# Binder design against human NEURL4

The target is human Neuralized-like protein 4 (NEURL4), or the portion of it given here.

Target sequence: TLEFLENHGKNILLSNGNRTATRVASYNQGIVVINQPLVPQLLVQVRIDFLNRQWTSSLVLGVITCAPERLNFPASACALKRAAWLLRGRGVFHNGLKICEKFGPNLDTCPEGTILGLRLDSSGGLHLHVNGVDQGVAVPDVPQPCHALVDLYGQCEQVTIVNP

Starting design, a helical minibinder of 82 residues: SPEEIVEEVKKLILEALELAMKGDKTKAVELLQKALDLVNKLGDTELQKAVDDALKAIDNGDPWLAELILLEALELAEEKSE

This is the structural model for those sequences.
């Protein structure tokens, strides 16, 4: 069963059998990781449950390639450097650099109820799904093993893992 | 002391980032300018550049980039003060 790992950002409270993550303070310290590595047959989906519009940016999605169970998470996913490929706004980021200016929809504008999905294709490409629709390949060759990551950043205060 | 200055710079930076994330660009810039004045006393050119670059990111409406720049720079500055 897909769950968020018990190892997570300091401002996260897990509930609903570790399928729901809530950021309970501030705007950061909200990194959560899915407990199983991505494989081509696995679509990981989360629903945005609650947004607090007092903040200016919203969630970050991506993958992490180092072992997540005992990692000391930084305050924000942006600090994961070489260990992560991140989707933020319309951009794709790796190692602190924007490697794609415009991919998919703007994550900062996704409303409550949006379902966001991540999967690997057979070639190791990372795909974003939005409300069931494949947006294409965000990152063409992700190192494996990797785990799906959500940073409950800024506006995004709660997400829940949902079945496809 | 240099250690006290680094701690004050850290407090100013973290407060500025929170204000920027709340959309209070003016107050965030004010605090980062105060931090820059203190960093100038340290003579830490890497931290000076980081604060300058973060100020530009905030002016451009990108507090996420400002956070990336400043958190990395603070980590390095704390390592130097050991």
């Amino acid at each position: 069963t897909l769950e968020f790992l018990e190892n997570h950002g300091k401002n996260i409270l897990l509930s609903n059998g570790n399928r729901t993550a809530t950021r309970v303070a501030s705007y950061n310290q909200g990194i959560v990781v899915i407990n199983q590595p991505l494989v081509p047959q696995l679509l990981v989906q989360v629903r945005i449950d609650f947004l607090n519009r007092q903040w200016t940016s919203s969630l970050v999605l991506g993958v992490i390639t180092c072992a997540p169970e005992r990692l000391n998470f930084p305050a924000s996913a942006c600090a994961l450097k070489r260990a992560a490929w991140l989707l933020r706004g319309r951009g794709v980021f790796h190692n602190g650099l924007k490697i794609c200016e415009k991919f998919g929809p703007n994550l900062d504008t996704c409303p409550e109820g949006t379902i966001l999905g991540l999967r690997l294709d057979s070639s190791g490409g990372l795909h974003l799904h939005v409300n069931g629709v494949d947006q294409g390949v965000a990152v063409p060759d992700v190192p494996q093993p990797c785990h799906a990551l959500v940073d409950l950043y800024g506006q995004c205060e709660q997400v829940t893992i949902v079945n496809p | 002391s240099p250690e006290e200055i680094v701690e004050e710079v850290k407090k100013l930076i973290l407060e500025a980032l929170e204000l920027a994330m709340k959309g209070d660009k003016t107050k965030a810039v004010e605090l980062l300018q105060k931090a820059l004045d203190l960093v100038n006393k340290l003579g830490d050119t890497e931290l000076q550049k980081a604060v300058d670059d973060a100020l530009k990111a905030i002016d451009n409406g990108d507090p996420w980039l400002a956070e990336l720049i400043l958190l990395e720079a603070l980590e390095l500055a704390e390592e130097k003060s050991e």

The target site consists largely of loops. It offers the aromatic side chains Y27, W55 and Y153 near polar T56 and S57, nonpolar surface at C78, F93 and L97, and positive charges at K81 and R88. The starting binder meets it mainly with helix 1 (E18, M21, K22) and helix 4 (W64, E67, L68, E72).

Every structure and binding outcome here is computed rather than measured. Each variant is made from, and compared with, the best design so far, called the parent sequence.

## 1. L14E/K25L/L71D

Computed against the parent sequence, L14E/K25L/L71D is strongly negative for binding. In the parent, binder L14 in helix 1 and K25 in helix 2 make no consistent target contact, while L71 in helix 4 only grazes target A75. The variant cannot be placed reliably on the target, so the contacts do not reveal which change is responsible. None is kept.

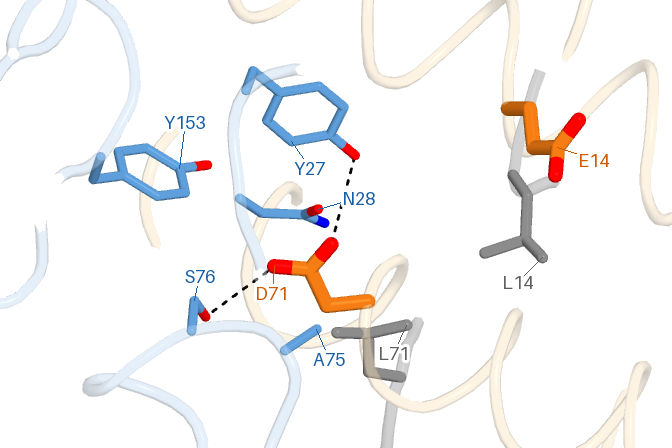
L71D and L14E with target Y27, N28, A75, S76 and Y153, showing old side chains in gray, new ones in orange and target residues in blue. Each close-up shows one of several predicted models, with close polar atoms joined by dashes; some don't hold up in repeat predictions, and the text doesn't count them.

## 2. L65Y

As a result of L65Y, predicted affinity is neither appreciably gained nor lost. Neither leucine nor tyrosine at this helix 4 position engages the target steadily, which may be why the larger ring matters little. Binder L68 loses its contact with target G96 at no evident cost. The starting design remains the parent sequence.

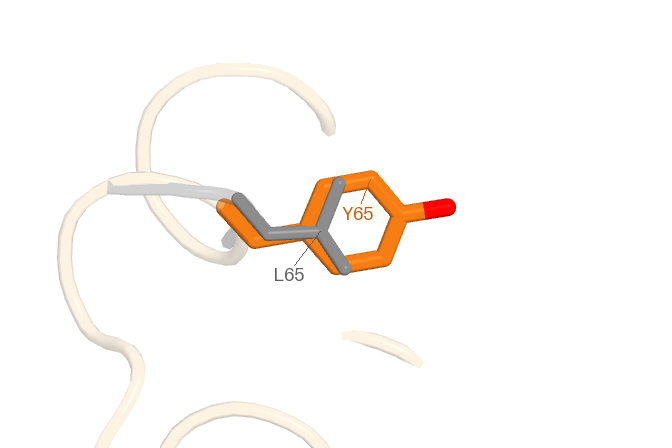
L65Y on the binder, with no target residue near enough to draw.

## 3. M21W

M21W sends predicted affinity sharply down. Binder M21, in helix 1, nestles against target Y27, W55 and Y153, and its backbone hydrogen-bonds to target T56. With tryptophan, no dependable bound arrangement emerges. A flexible methionine probably fits among these rings in a way that a bulky, rigid indole cannot. M21 stays.

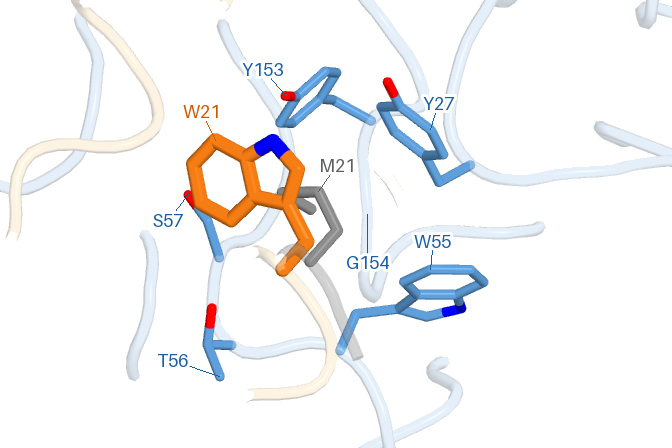
M21W with target Y27, W55, T56 and Y153.

## 4. E72D

In models of the complex, the E72D variant binds about as favorably as the parent sequence. The shorter acid in helix 4 keeps the salt bridge to target K81 but no longer packs against it. Elsewhere, binder E18 gains a hydrogen bond to target S26, and binder W64 trades target C78 and F93 for packing and a hydrogen bond with S57. Binder D62 loses its salt bridge to target R88. Gains and losses appear to cancel, and the change is dropped.

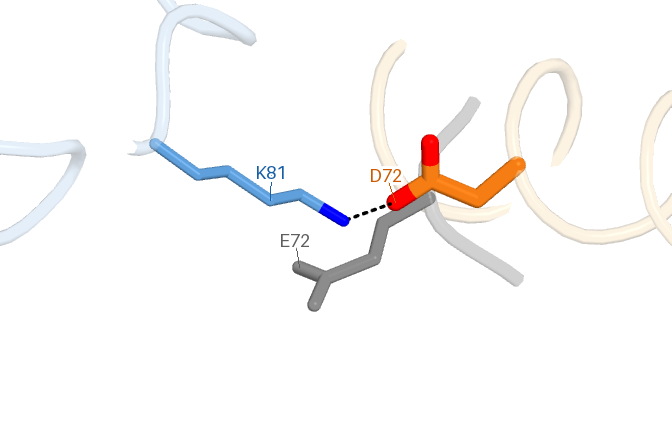
E72D with target K81.

## 5. L17I/L71D

With L17I/L71D, affinity is expected to increase greatly. In helix 1, binder I17 rests against target Y27, which leucine only brushed. In helix 4, D71 replaces a marginal contact to target A75 with packing on A79 and a salt bridge to K81, a good chemical match for an acid.

Other binder residues adjust: the A20 backbone hydrogen-bonds to target T56, P63 meets that same threonine, and L68 reaches target F93, although E67 loses its hydrogen bond to target N28. Either change could contribute, and both enter the new parent sequence.

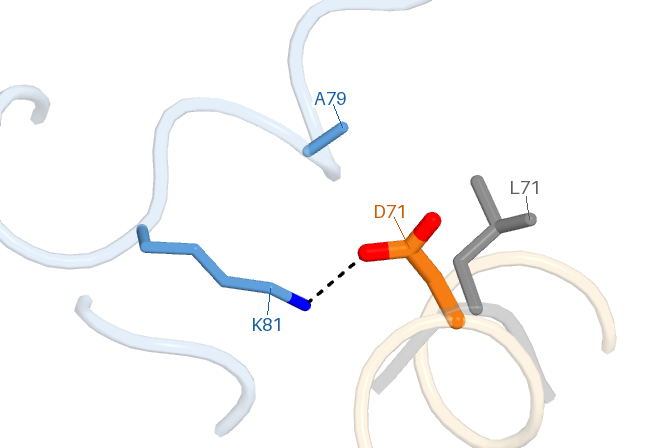
L71D with target A79 and K81, the old binder superimposed on the new pose.

## 6. L14E/M21S/L47F

The L14E/M21S/L47F change badly hurts predicted binding. Binder S21 still touches target Y27 and W55 and keeps the backbone-to-backbone hydrogen bond with T56, but it loses methionine's packing against T56 and Y153. Binder E14 only skims target Y27, and position 47 in helix 3 has no regular target contact before or after. Serine is plausibly too small and polar for this aromatic patch, though its effect is not isolated. The parent sequence stands.

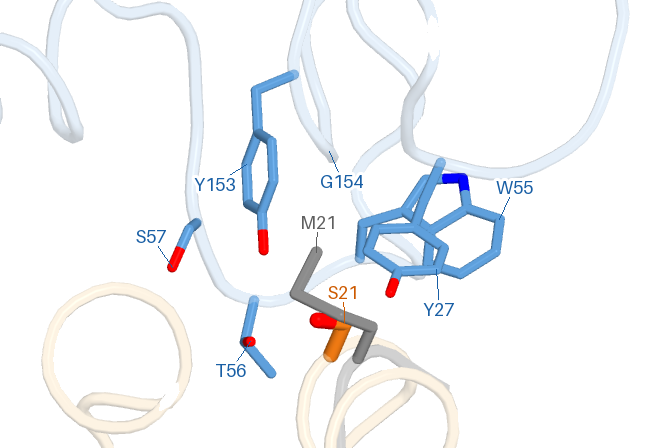
M21S with target Y27, W55, T56 and Y153.

## 7. I17Y/P63S/W64V

Relative to the parent sequence, I17Y/P63S/W64V computes as strongly negative for binding. All three binder residues touch the target in the parent: I17 meets Y27, P63 meets T56, and W64 spans V60, C78, L86, R88, F93 and Y153. The variant yields no trustworthy complex. Valine is unlikely to cover the surface that the broad indole does, but a bulkier residue at 17 or the loss of proline early in helix 4 could also matter. All three changes are discarded.

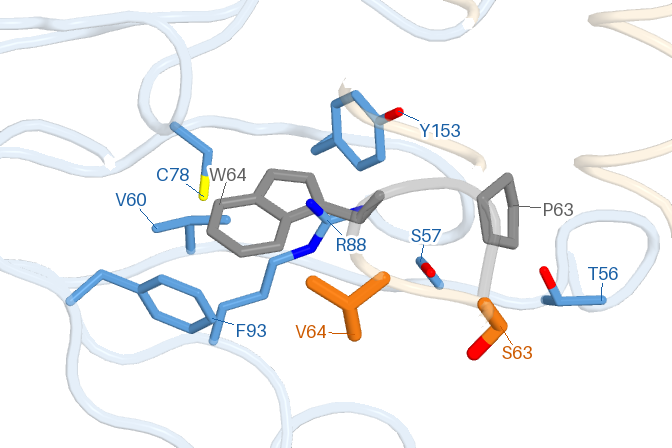
W64V and P63S with target T56, V60, C78, R88, F93 and Y153.

## 8. V9L/L14E

As a result of V9L/L14E, modelled affinity is essentially unchanged. Neither helix 1 position holds a target contact before or after. Elsewhere, binder E72 gains contact with target G96 and binder E75 forms a salt bridge and packs with target K81, while binder W64 loses target L86. L14E is tolerated here, which argues against it as the main cause of the losses in variants 1 and 6. Neither change is kept.

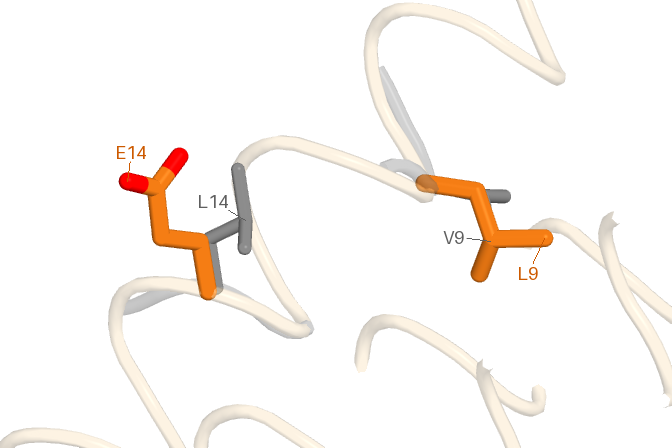
V9L and L14E, with no target residue close enough to show.

## 9. L14E/I17L/E18L

L14E/I17L/E18L nudges predicted affinity slightly up. In the parent, binder E18 packs against target Y27 alone, whereas L18 lies against both Y27 and W55. Returning binder position 17 to leucine leaves only a glancing contact with target Y27, and binder E14 stays off the interface. A nonpolar side chain beside two aromatic rings is a reasonable explanation, although the changes are not separated. All three pass into the new parent sequence.

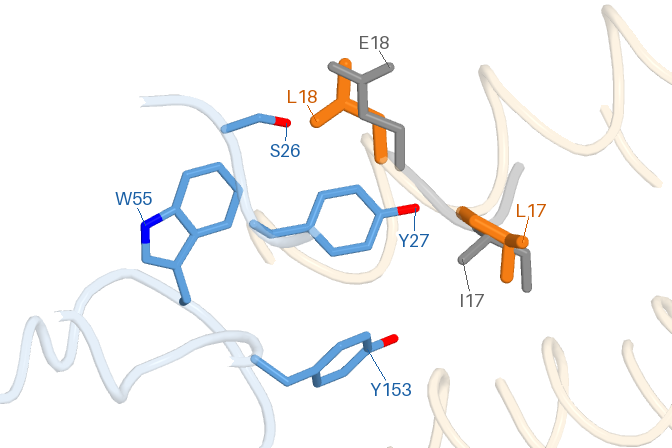
E18L and I17L with target S26, Y27, W55 and Y153.

## 10. L18E/M21E

In the modelled complex, the L18E/M21E variant binds far less favorably than the parent sequence. Binder E18 still contacts target Y27 and W55. Binder E21 keeps methionine's aromatic neighbors and adds hydrogen bonds to target T56, S57 and Y153, but no longer packs against T56. Binder P63 and L68 also lose their contacts with target T56 and F93, respectively.

The new hydrogen bonds probably fail to repay the cost of stripping water from a charge among aromatic rings, and the second acid at 18 may add to the penalty. L18 and M21 remain.

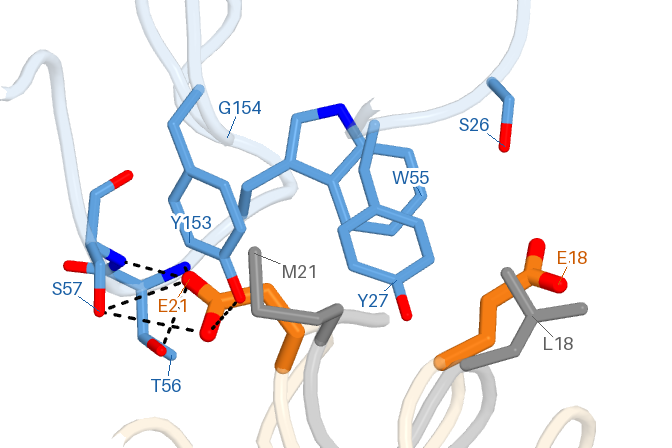
M21E and L18E with target Y27, W55, T56, S57 and Y153.

## 11. L17I/L18E/K25L

With L17I/L18E/K25L, affinity is expected to fall steeply. In the parent, binder L17 grazes target Y27, binder L18 lies against target Y27 and W55, and binder K25 has no stable contact. The variant's placement is too uncertain to read.

I17 and E18 work together in variant 5, so suspicion falls on K25L, which is shared with the similarly unplaceable variant 1. It may disturb the binder's own structure, but it is not tested alone and no interface contact explains it. The parent sequence is retained.

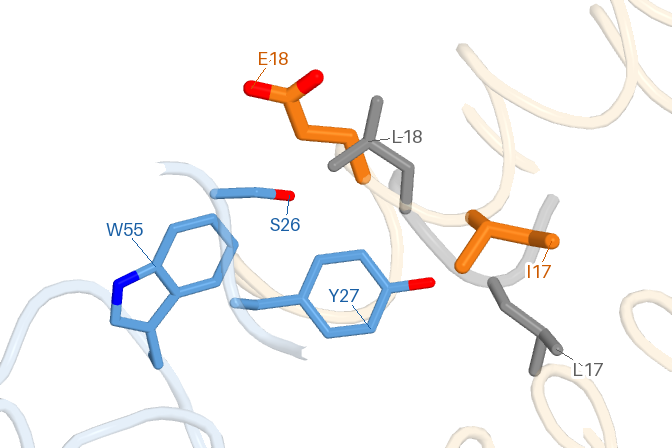
L18E and L17I with target S26, Y27 and W55.

## 12. V6I/L18Y

The V6I/L18Y change is roughly neutral for predicted binding. Binder Y18 contacts target Y27 and W55, as leucine does, and position 6 in helix 1 stays out of the interface. The ring seems to offer little beyond the nonpolar surface that leucine already supplies. Neither change is carried forward.

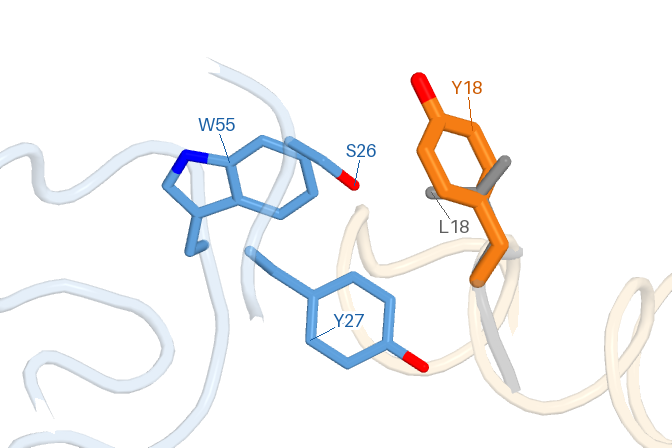
L18Y with target S26, Y27 and W55.

## 13. L18W/L65M

Computed against the parent sequence, L18W/L65M is about flat for binding. Binder W18 keeps the same partners, target Y27 and W55, while binder M65 settles against target F93, which L65 hardly reaches. That closer contact brings no clear net benefit. Position 18 apparently has room for an indole, unlike position 21. The parent sequence is unchanged.

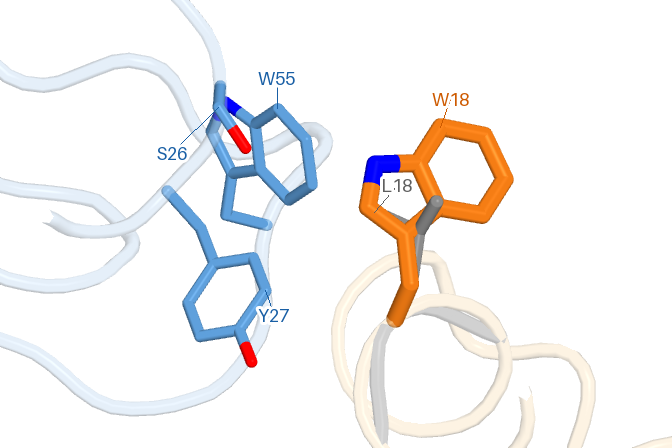
L18W with target S26, Y27 and W55.

## 14. L47F/E72W/L76I

As a result of L47F/E72W/L76I, a little predicted affinity is gained. Binder W72 gives up glutamate's salt bridge to target K81, instead lying against K81, G96 and L97 and hydrogen-bonding to the G96 backbone. Binder E75 picks up a salt bridge to that lysine. Binder positions 47 and 76 make no steady target contact in either form.

The indole, with its broad face and hydrogen-bond donor, is the likeliest contributor, though indirect effects of the other changes cannot be excluded. All three are kept.

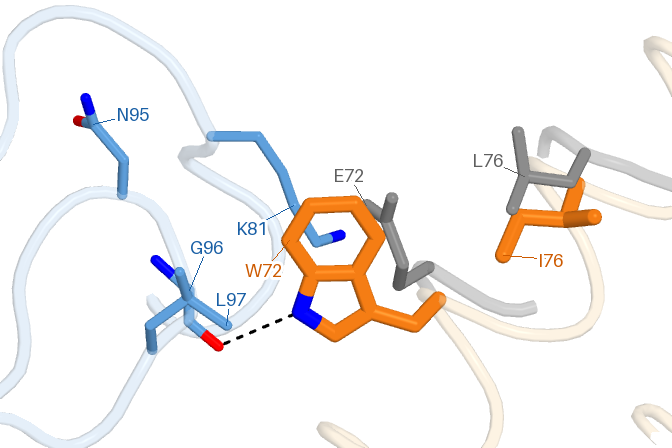
E72W and L76I with target K81, N95, G96 and L97.

## The resulting design

Variant 14 is the best overall and is predicted to bind far better than the starting design, with a confidently modelled interface. It carries L14E/E18L/L47F/L71D/E72W/L76I, with position 17 back at its original leucine.

Final sequence: SPEEIVEEVKKLIEEALLLAMKGDKTKAVELLQKALDLVNKLGDTEFQKAVDDALKAIDNGDPWLAELILDWALEIAEEKSE

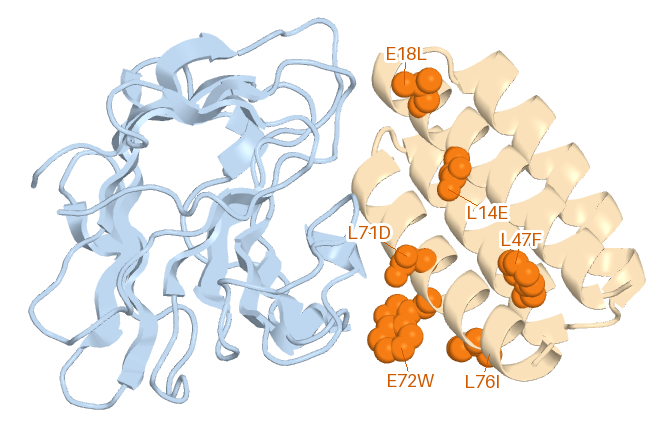
The whole final complex, with the target in pale blue, the binder in pale orange and side chains that differ from the start as orange spheres.

## What this target wants from a binder

On helix 1, the predictions favor nonpolar side chains facing the target's aromatic rings. Methionine is preferred at binder position 21, where it contacts target Y27, W55 and Y153 while its backbone hydrogen-bonds to T56. Binder position 18 is more permissive, with leucine, tyrosine and tryptophan faring similarly.

On helix 4, they favor broad packing combined with acids near the target's positive charges. Binder W64 covers target V60, C78, R88, F93 and Y153, supported by binder P63 and L68, while binder W72 extends the interface to target L97. Binder D71 and E75 pair with target K81, and D62 in the preceding binder loop pairs with target R88. Binder E67 hydrogen-bonds to target S76 and Y153.

The predictions disfavor tryptophan at binder position 21. On the less direct evidence of combined changes, they also disfavor serine or glutamate there, a small residue in place of W64, and leucine in place of K25. Extra hydrogen bonds alone do not ensure better predicted binding, especially when they bring a charge into the aromatic patch.